# A nanobody against a strand-rich face of a cytoplasmic protein

The surface covered by the nanobody was built mostly from β-strands of the target, a cytoplasmic protein or possibly one domain of it. It comprised a largely hydrophobic pocket, an exposed strand edge and a glycine-containing turn, with a stretch rich in proline, alanine and glycine to one side.

Target sequence: MDLDPVVTNPDAYRVIFENDRVRVLEYRDQPGHRTQPHQHPDSVMYTLSSFRRKLGVGGREVEVELQAGEARWLDAQEHYGENIGDSPTHTIFVELKEPAPGAAPGAAPAGGQPLGPSA

Starting nanobody: QVQLVETGGGLVQAGGSLRLSCATSGFTISFLRVGWYRQAPGKERELVASIRFDGSTNYADSVKGRFTISRDNAKNTISLEMNSLKPDDTAVYYCNISMKGWVDFDNWGQGTQVTVSS

Predicted structure:
Amino acid sequence: MDLDPVVTNPDAYRVIFENDRVRVLEYRDQPGHRTQPHQHPDSVMYTLSSFRRKLGVGGREVEVELQAGEARWLDAQEHYGENIGDSPTHTIFVELKEPAPGAAPGAAPAGGQPLGPSA
Amino acid sequence: QVQLVETGGGLVQAGGSLRLSCATSGFTISFLRVGWYRQAPGKERELVASIRFDGSTNYADSVKGRFTISRDNAKNTISLEMNSLKPDDTAVYYCNISMKGWVDFDNWGQGTQVTVSS
Repeated sequence: MDLDPVVTNPDAYRVIFENDRVRVLEYRDQPGHRTQPHQHPDSVMYTLSSFRRKLGVGGREVEVELQAGEARWLDAQEHYGENIGDSPTHTIFVELKEPAPGAAPGAAPAGGQPLGPSA
Repeated sequence: QVQLVETGGGLVQAGGSLRLSCATSGFTISFLRVGWYRQAPGKERELVASIRFDGSTNYADSVKGRFTISRDNAKNTISLEMNSLKPDDTAVYYCNISMKGWVDFDNWGQGTQVTVSS
């Protein structure tokens, strides 16, 4: 659980639903908030507010602006973010517990450990 | 700036082998989905092989068992080993790095021609 969002960023991520197949996180922050680096598995991301953010990924930082009501696929990844706009970030992540197609059965994600709560 | 440069294409007889290489810069590729696509004249570009962030691989059915994708994160290179080549493998092969999320990254190389003669 080294980079689980609810462990690394407990003031911003909380679990709002979970079963054997998915974990649903609610993310909330305010302008100026910067996260610690964290990892998501493959997820569906759904925006509940409009916001502007700076995302750090792969050794780069990029700016993004999203509108409320967008659904996006989020590849499994490690990143950090900062709210650089003037409105809150409010987003839902539906994290998938099943491995990606083609992954070795029972294998942990790249980086060694399963993401999400311990069983 | 993100750059992807393919090398290793060329003319080869059916049954032969080639190894494609893609030199990348501007991103740490271990954080990304990396892959090879190909496009034959008059056809749509199709996935050949990819590696995801978690290391899992995906291959087109037409190349399974003959092609192997790999990456070298220390050298920022992506490779495609192509064995038992067939005339139907003739195409321009493109290296790609991508990731979807809060922002989508999608970068392509210029392509390298692979021609497999009978």

Residues are numbered sequentially along each chain, without an antibody numbering scheme. All structures were computed, and the effects on binding are estimates drawn from those models that have not been tested by experiment.

In the starting model, the binder's CDR3 placed Trp102 among target residues Met45, Phe51, Arg53, Leu55, Thr89, Thr91 and Phe93, while its backbone paired with the target's Trp73 and Asp75. CDR1 lay over the target's Gly58 turn, and CDR2 reached Ala76, Gln77 and Ala100. Each mutant carried one new substitution in the binder and was compared with the working design, the best one up to that point.

## The CDR1 and CDR2 flanks

The first substitution, p.Phe31Tyr, added a hydroxyl to a CDR1 ring that rested against the target's Gly58 and Glu78. Predicted binding was essentially unchanged, and Phe31 stayed. Tyrosine kept the Glu78 contact but lost Gly58, suggesting that the site accepted either ring and had little use for the hydroxyl.

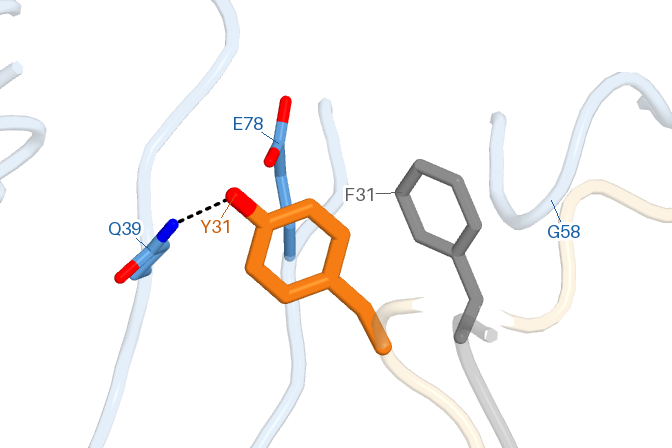
The p.Phe31Tyr substitution beside target Gln39, Gly58 and Glu78, with the old side chain gray, the new one orange and target residues blue, as in all close-ups. These views use one predicted model apiece and draw its polar contacts as dashes; the description keeps to bonds found in a majority of the models.

In CDR2, p.Asp54Tyr replaced an aspartate that had no consistent partner on the target. This was predicted to weaken binding and was dropped. Tyr54 reached the target's Ala76, but the binder's Arg52 lost its contact with target Ala100. The large ring may have disturbed its neighbors more than the new contact was worth.

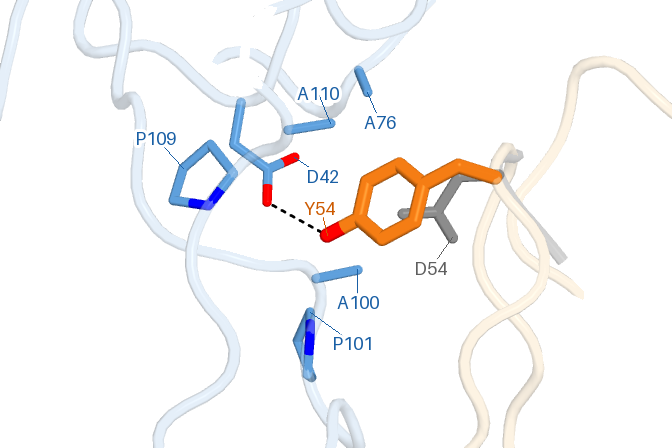
The p.Asp54Tyr substitution with target Asp42, Ala76, Ala100, Pro101, Pro109 and Ala110.

Back in CDR1, p.Thr28Gln changed a residue that lay against the target's Gly58 and shared a backbone hydrogen bond with it. The mutant scored above the starting nanobody and became the working design. Gln28 made the same interactions, so the contacts did not explain the gain. Removing threonine's β-branch may have let the loop settle more comfortably.

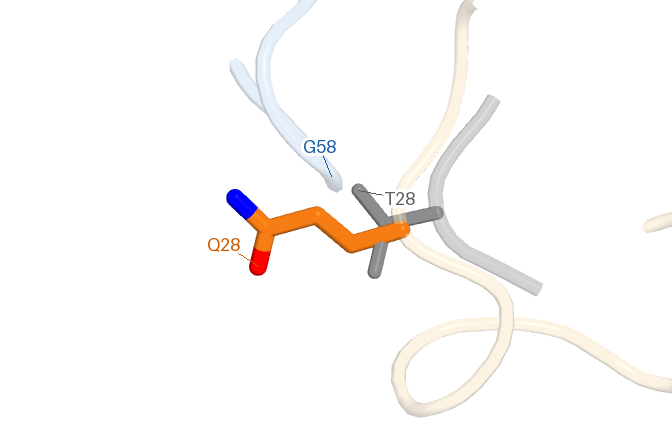
The p.Thr28Gln substitution next to target Gly58.

## CDR3 and the turn at Gly58

The binder's Met99, in CDR3, touched Val57 and Gln77 of the target, and p.Met99Leu exchanged it for a branched side chain of similar size. The mutant scored level with the working design, so methionine remained. Leucine met the same two residues, although the nanobody sat somewhat differently. In this setting the two hydrophobic side chains appeared interchangeable.

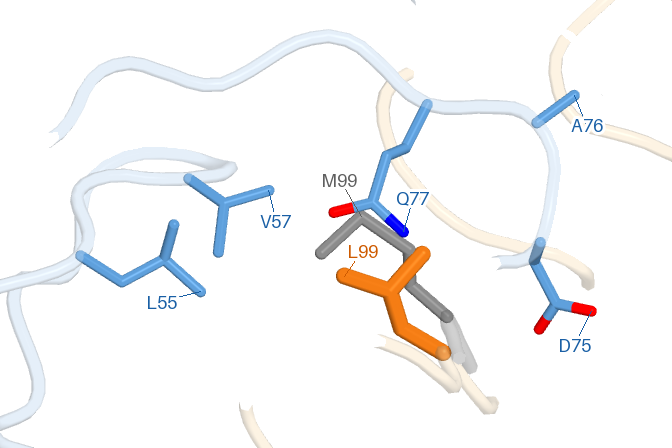
The p.Met99Leu substitution among target Leu55, Val57, Asp75, Ala76 and Gln77.

With p.Gln28Asp, a short acidic residue replaced the glutamine that touched and backbone-bonded to target Gly58. There was no clear change in predicted binding, and Gln28 was retained. Asp28 still lay against Gly58 but lacked the hydrogen bond, which therefore seemed dispensable. Like glutamine, aspartate has no β-branch.

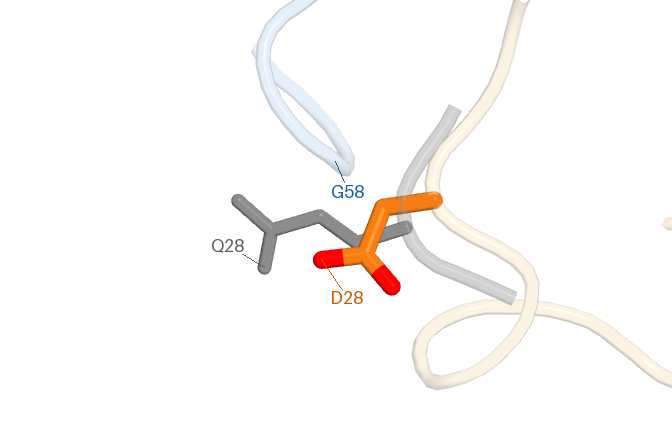
The p.Gln28Asp substitution next to target Gly58.

The substitution p.Lys100Phe fell where CDR3 met the strand edge. Lys100 leaned on the target's Trp73, paired with the backbone of Asp75, and used its own backbone for further hydrogen bonds to Asp75 and Gln77. Phenylalanine was predicted to weaken binding greatly and was rejected.

The ring left Trp73 for the target's Leu55, Gln77 and His79, and of this residue's hydrogen bonds only the backbone pairing with Asp75 survived. The nanobody also moved. Its Leu32, Met99 and Trp102 gained interactions, while Phe27 lost target Val57 and Gly58, and Phe31 lost Val57. The rigid ring probably pulled CDR3 out of an arrangement that the slender lysine had allowed.

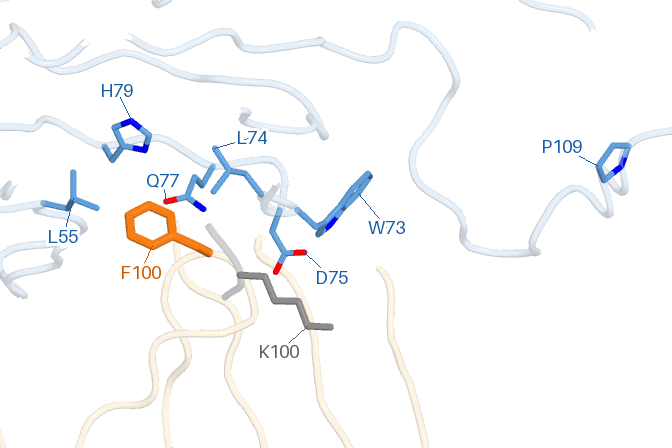
The p.Lys100Phe substitution with target Leu55, Trp73, Leu74, Asp75, Gln77, His79 and Pro109.

In CDR1, p.Leu32Phe enlarged a residue that made no lasting contact with the target. It was predicted to strengthen binding and joined Gln28 in the working design. Phe32 reached the target's Val57, while the binder's Phe27 gave up Val57 and Gly58. The new ring presumably covered this hydrophobic spot better than Phe27 had.

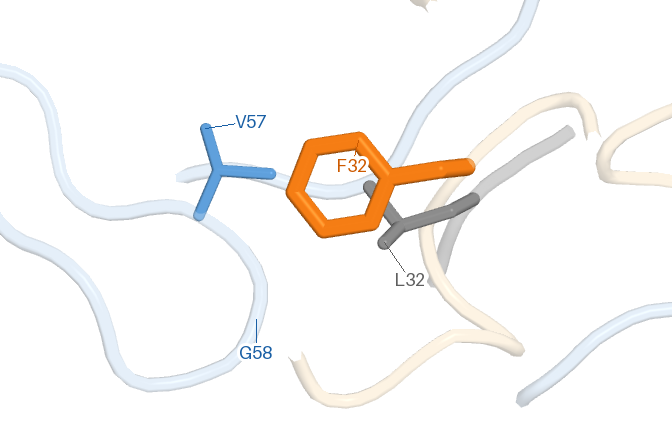
The p.Leu32Phe substitution beside target Val57 and Gly58.

## CDR2 and the target's C-terminal stretch

The substitution p.Asp54Gln removed the charge from the CDR2 aspartate, which still had no regular partner. The mutant scored about the same as the working design and was not adopted. Gln54 found no partner either, which suggested that the earlier penalty for tyrosine came from the ring rather than from losing the charge.

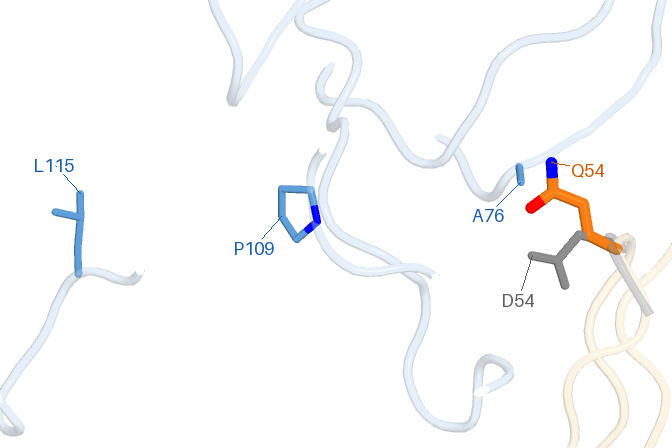
The p.Asp54Gln substitution with target Ala76, Pro109 and Leu115.

Nearby, p.Thr57Lys lengthened a binder residue that only grazed the target's Gly102, Ala103 and Ala104. Predicted binding hardly moved, and threonine was kept. Lys57 merely brushed target Pro101 and Gly102. This probably flexible stretch offered no acidic side chain for a lysine to pair with.

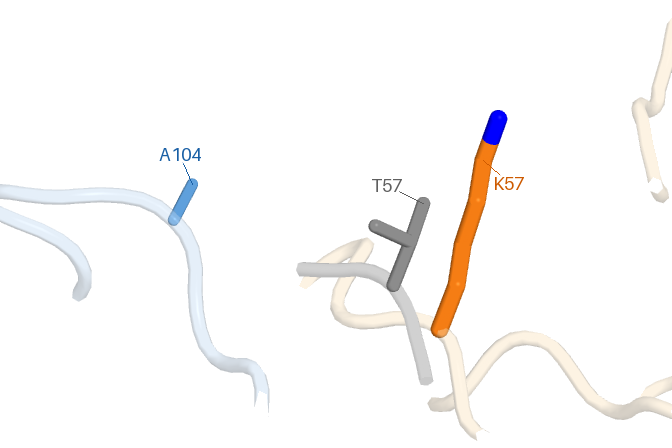
The p.Thr57Lys substitution near target Ala104.

## The strand edge and its surroundings

The p.Met99Leu substitution was then made with Phe32 present, again replacing a methionine that touched target Val57 and Gln77. This time the mutant scored above the working design, and Leu99 was carried forward. Leucine lay against the target's Asp75 and Gln77 and no longer touched Val57. The binder's Phe32 gained target Gly58 and its Phe105 gained Arg60, although Gly26 lost a backbone hydrogen bond to Arg60.

Phe32 was the only sequence difference from the earlier test. With that ring covering Val57, a more compact residue at position 99 may have let the two loops fit together better.

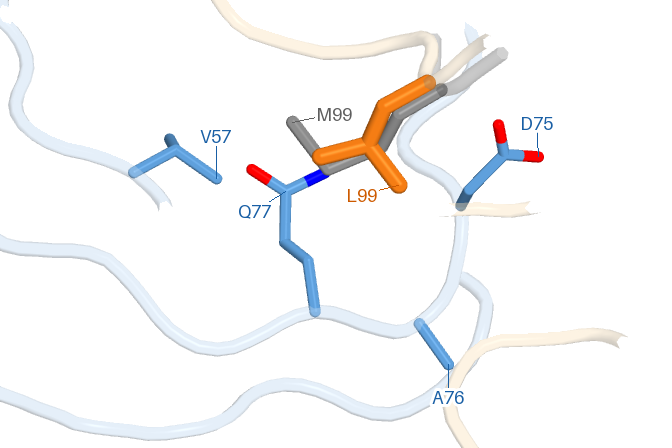
The p.Met99Leu substitution in the Phe32 background, with target Val57, Asp75, Ala76 and Gln77.

Further along CDR3, p.Gly101His put a side chain on a glycine whose backbone hydrogen-bonded to the target's Arg72 and to the backbone of Trp73. The mutant scored far below the working design and was discarded. It yielded no reliable model of the complex, so new contacts could not be assigned. Such a close backbone approach may have left no room for histidine, or required a conformation that glycine adopts more easily.

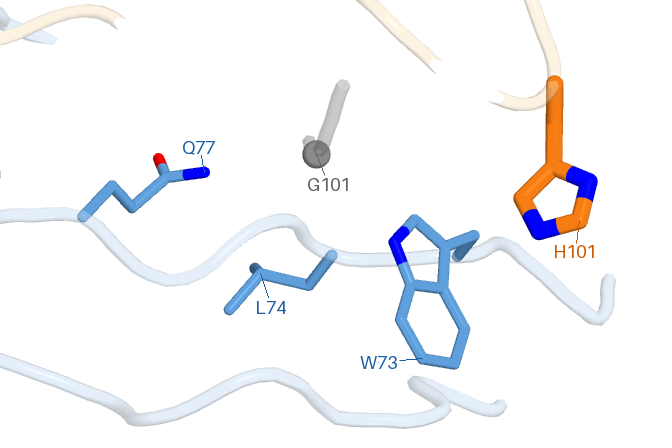
The p.Gly101His mutant laid onto the working design's pose, with target Trp73, Leu74 and Gln77.

The CDR1 substitution p.Phe27Met replaced a ring that by then touched only the target's Arg60. It was neutral for predicted binding, and Phe27 stayed. Methionine also lay against Arg60, so a flexible nonpolar chain apparently served as well as an aromatic one.

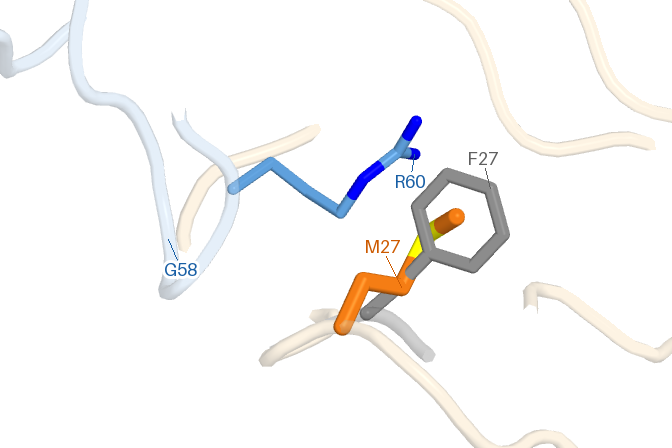
The p.Phe27Met substitution beside target Gly58 and Arg60.

Next, p.Arg33Gln neutralized the CDR1 arginine that formed a salt bridge with target Asp75. The mutant scored on a par with the working design, which kept Arg33. Gln33 made no persistent contact, and the binder's Leu99 also lost Asp75. The salt bridge seemed to contribute little overall, perhaps because pairing charges near solvent barely repays the cost of desolvating them.

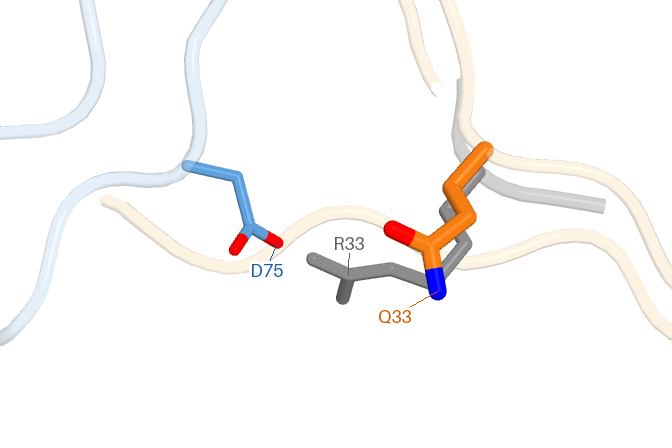
The p.Arg33Gln substitution opposite target Asp75.

With p.Leu99Asn, a polar residue of similar shape replaced the leucine lying against target Asp75 and Gln77. This was predicted to weaken binding, so leucine remained. Asn99 touched Gln77 and hydrogen-bonded to it, but lost Asp75. Since p.Arg33Gln had removed that same contact without penalty, the loss of nonpolar character was the likelier cause.

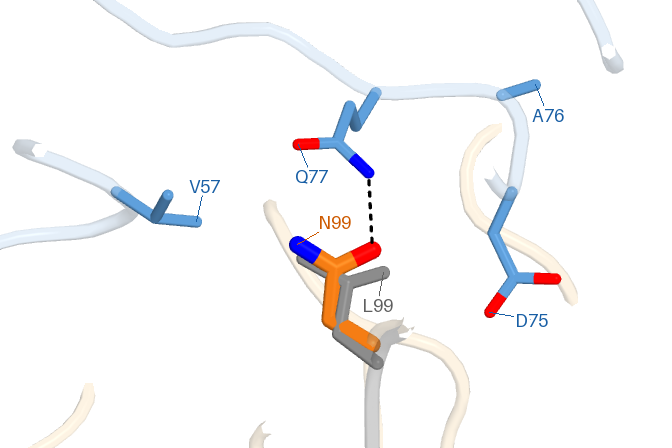
The p.Leu99Asn substitution among target Val57, Asp75, Ala76 and Gln77.

On the CDR2 side, p.Asp54Val replaced an aspartate that now skimmed the target's Ala107 and Pro109. The mutant scored much like the working design and was not kept. Val54 reached target Leu115, but a hydrophobic contact with a probably mobile tail seemed to be worth little.

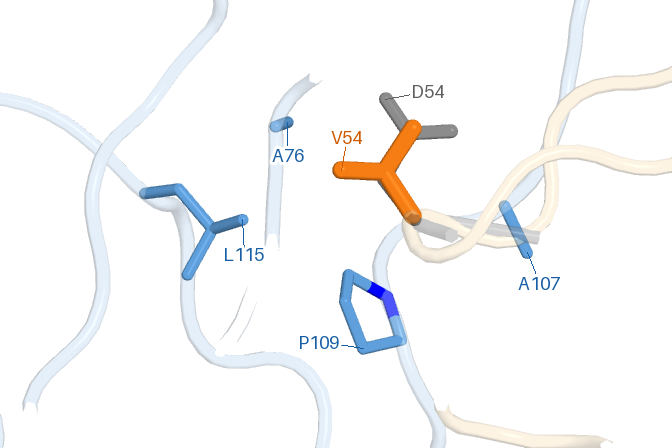
The p.Asp54Val substitution with target Ala76, Ala107, Pro109 and Leu115.

In CDR3, p.Leu99Phe put an aromatic ring in place of the leucine touching target Asp75 and Gln77. The mutant scored far below the working design and was rejected. Phe99 reached the target's Leu55, Val57 and Gln77, while the binder's Phe31 gained Val57 and Trp102 gained a backbone hydrogen bond to Arg72. However, the binder lost the backbone hydrogen bonds from Lys100 to target Asp75 and from Gly101 to Trp73, as well as Val103's contact with Val62. The ring probably wedged CDR3 away from the strand edge.

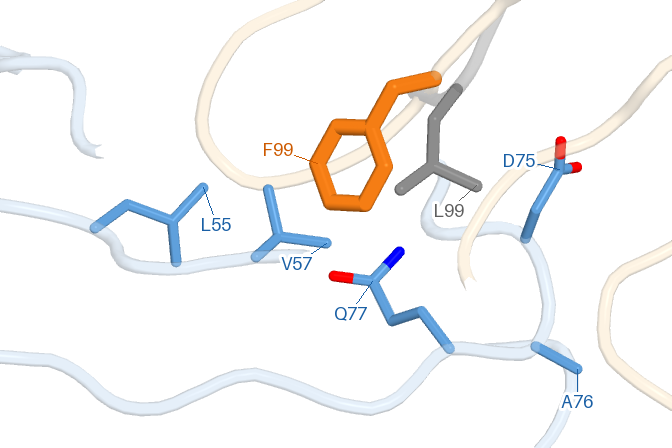
The p.Leu99Phe substitution among target Leu55, Val57, Asp75, Ala76 and Gln77.

## What the target wants from a binder

The best design combined p.Thr28Gln, p.Leu32Phe and p.Met99Leu. It scored far above the starting nanobody, and its interface was modeled with confidence.

Final nanobody: QVQLVETGGGLVQAGGSLRLSCATSGFQISFFRVGWYRQAPGKERELVASIRFDGSTNYADSVKGRFTISRDNAKNTISLEMNSLKPDDTAVYYCNISLKGWVDFDNWGQGTQVTVSS

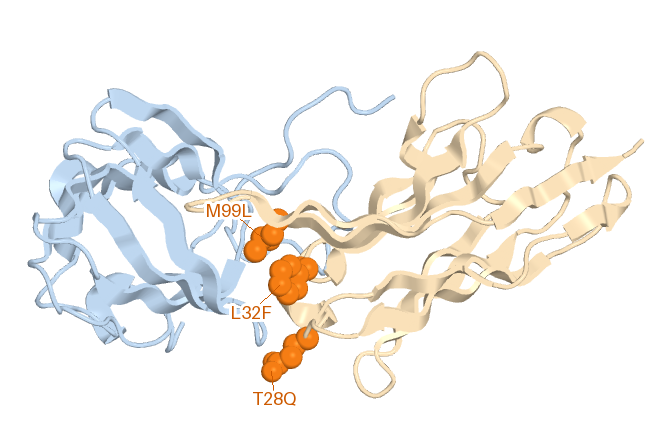
The final complex, with the target pale blue, the binder pale orange and the side chains that differ from the start as orange spheres.

The predictions favored an interface centered on CDR3, with the binder's Lys100 and Gly101 holding its backbone against the target's Arg72 to Gln77 segment. Position 99 was best served by a medium-sized aliphatic residue, leucine once Phe32 was present. In the binder, Trp102 occupied the pocket, Val103 and Phe105 covered the target's hydrophobic patch around Val62, and Asp104 paired with target Arg72. Those four were never varied, so their importance was inferred from contacts alone.

In CDR1, the models preferred phenylalanine at position 32, over the target's Val57 and Gly58, and glutamine at 28, where aspartate did about as well. Binder positions 27, 31, 33 and 57 tolerated the alternatives tried, and 54 accepted glutamine or valine. The predictions argued against tyrosine at 54 and asparagine at 99, and most strongly against rings at 99, 100 or 101, which appeared to compromise the backbone pairing with the target's strand edge.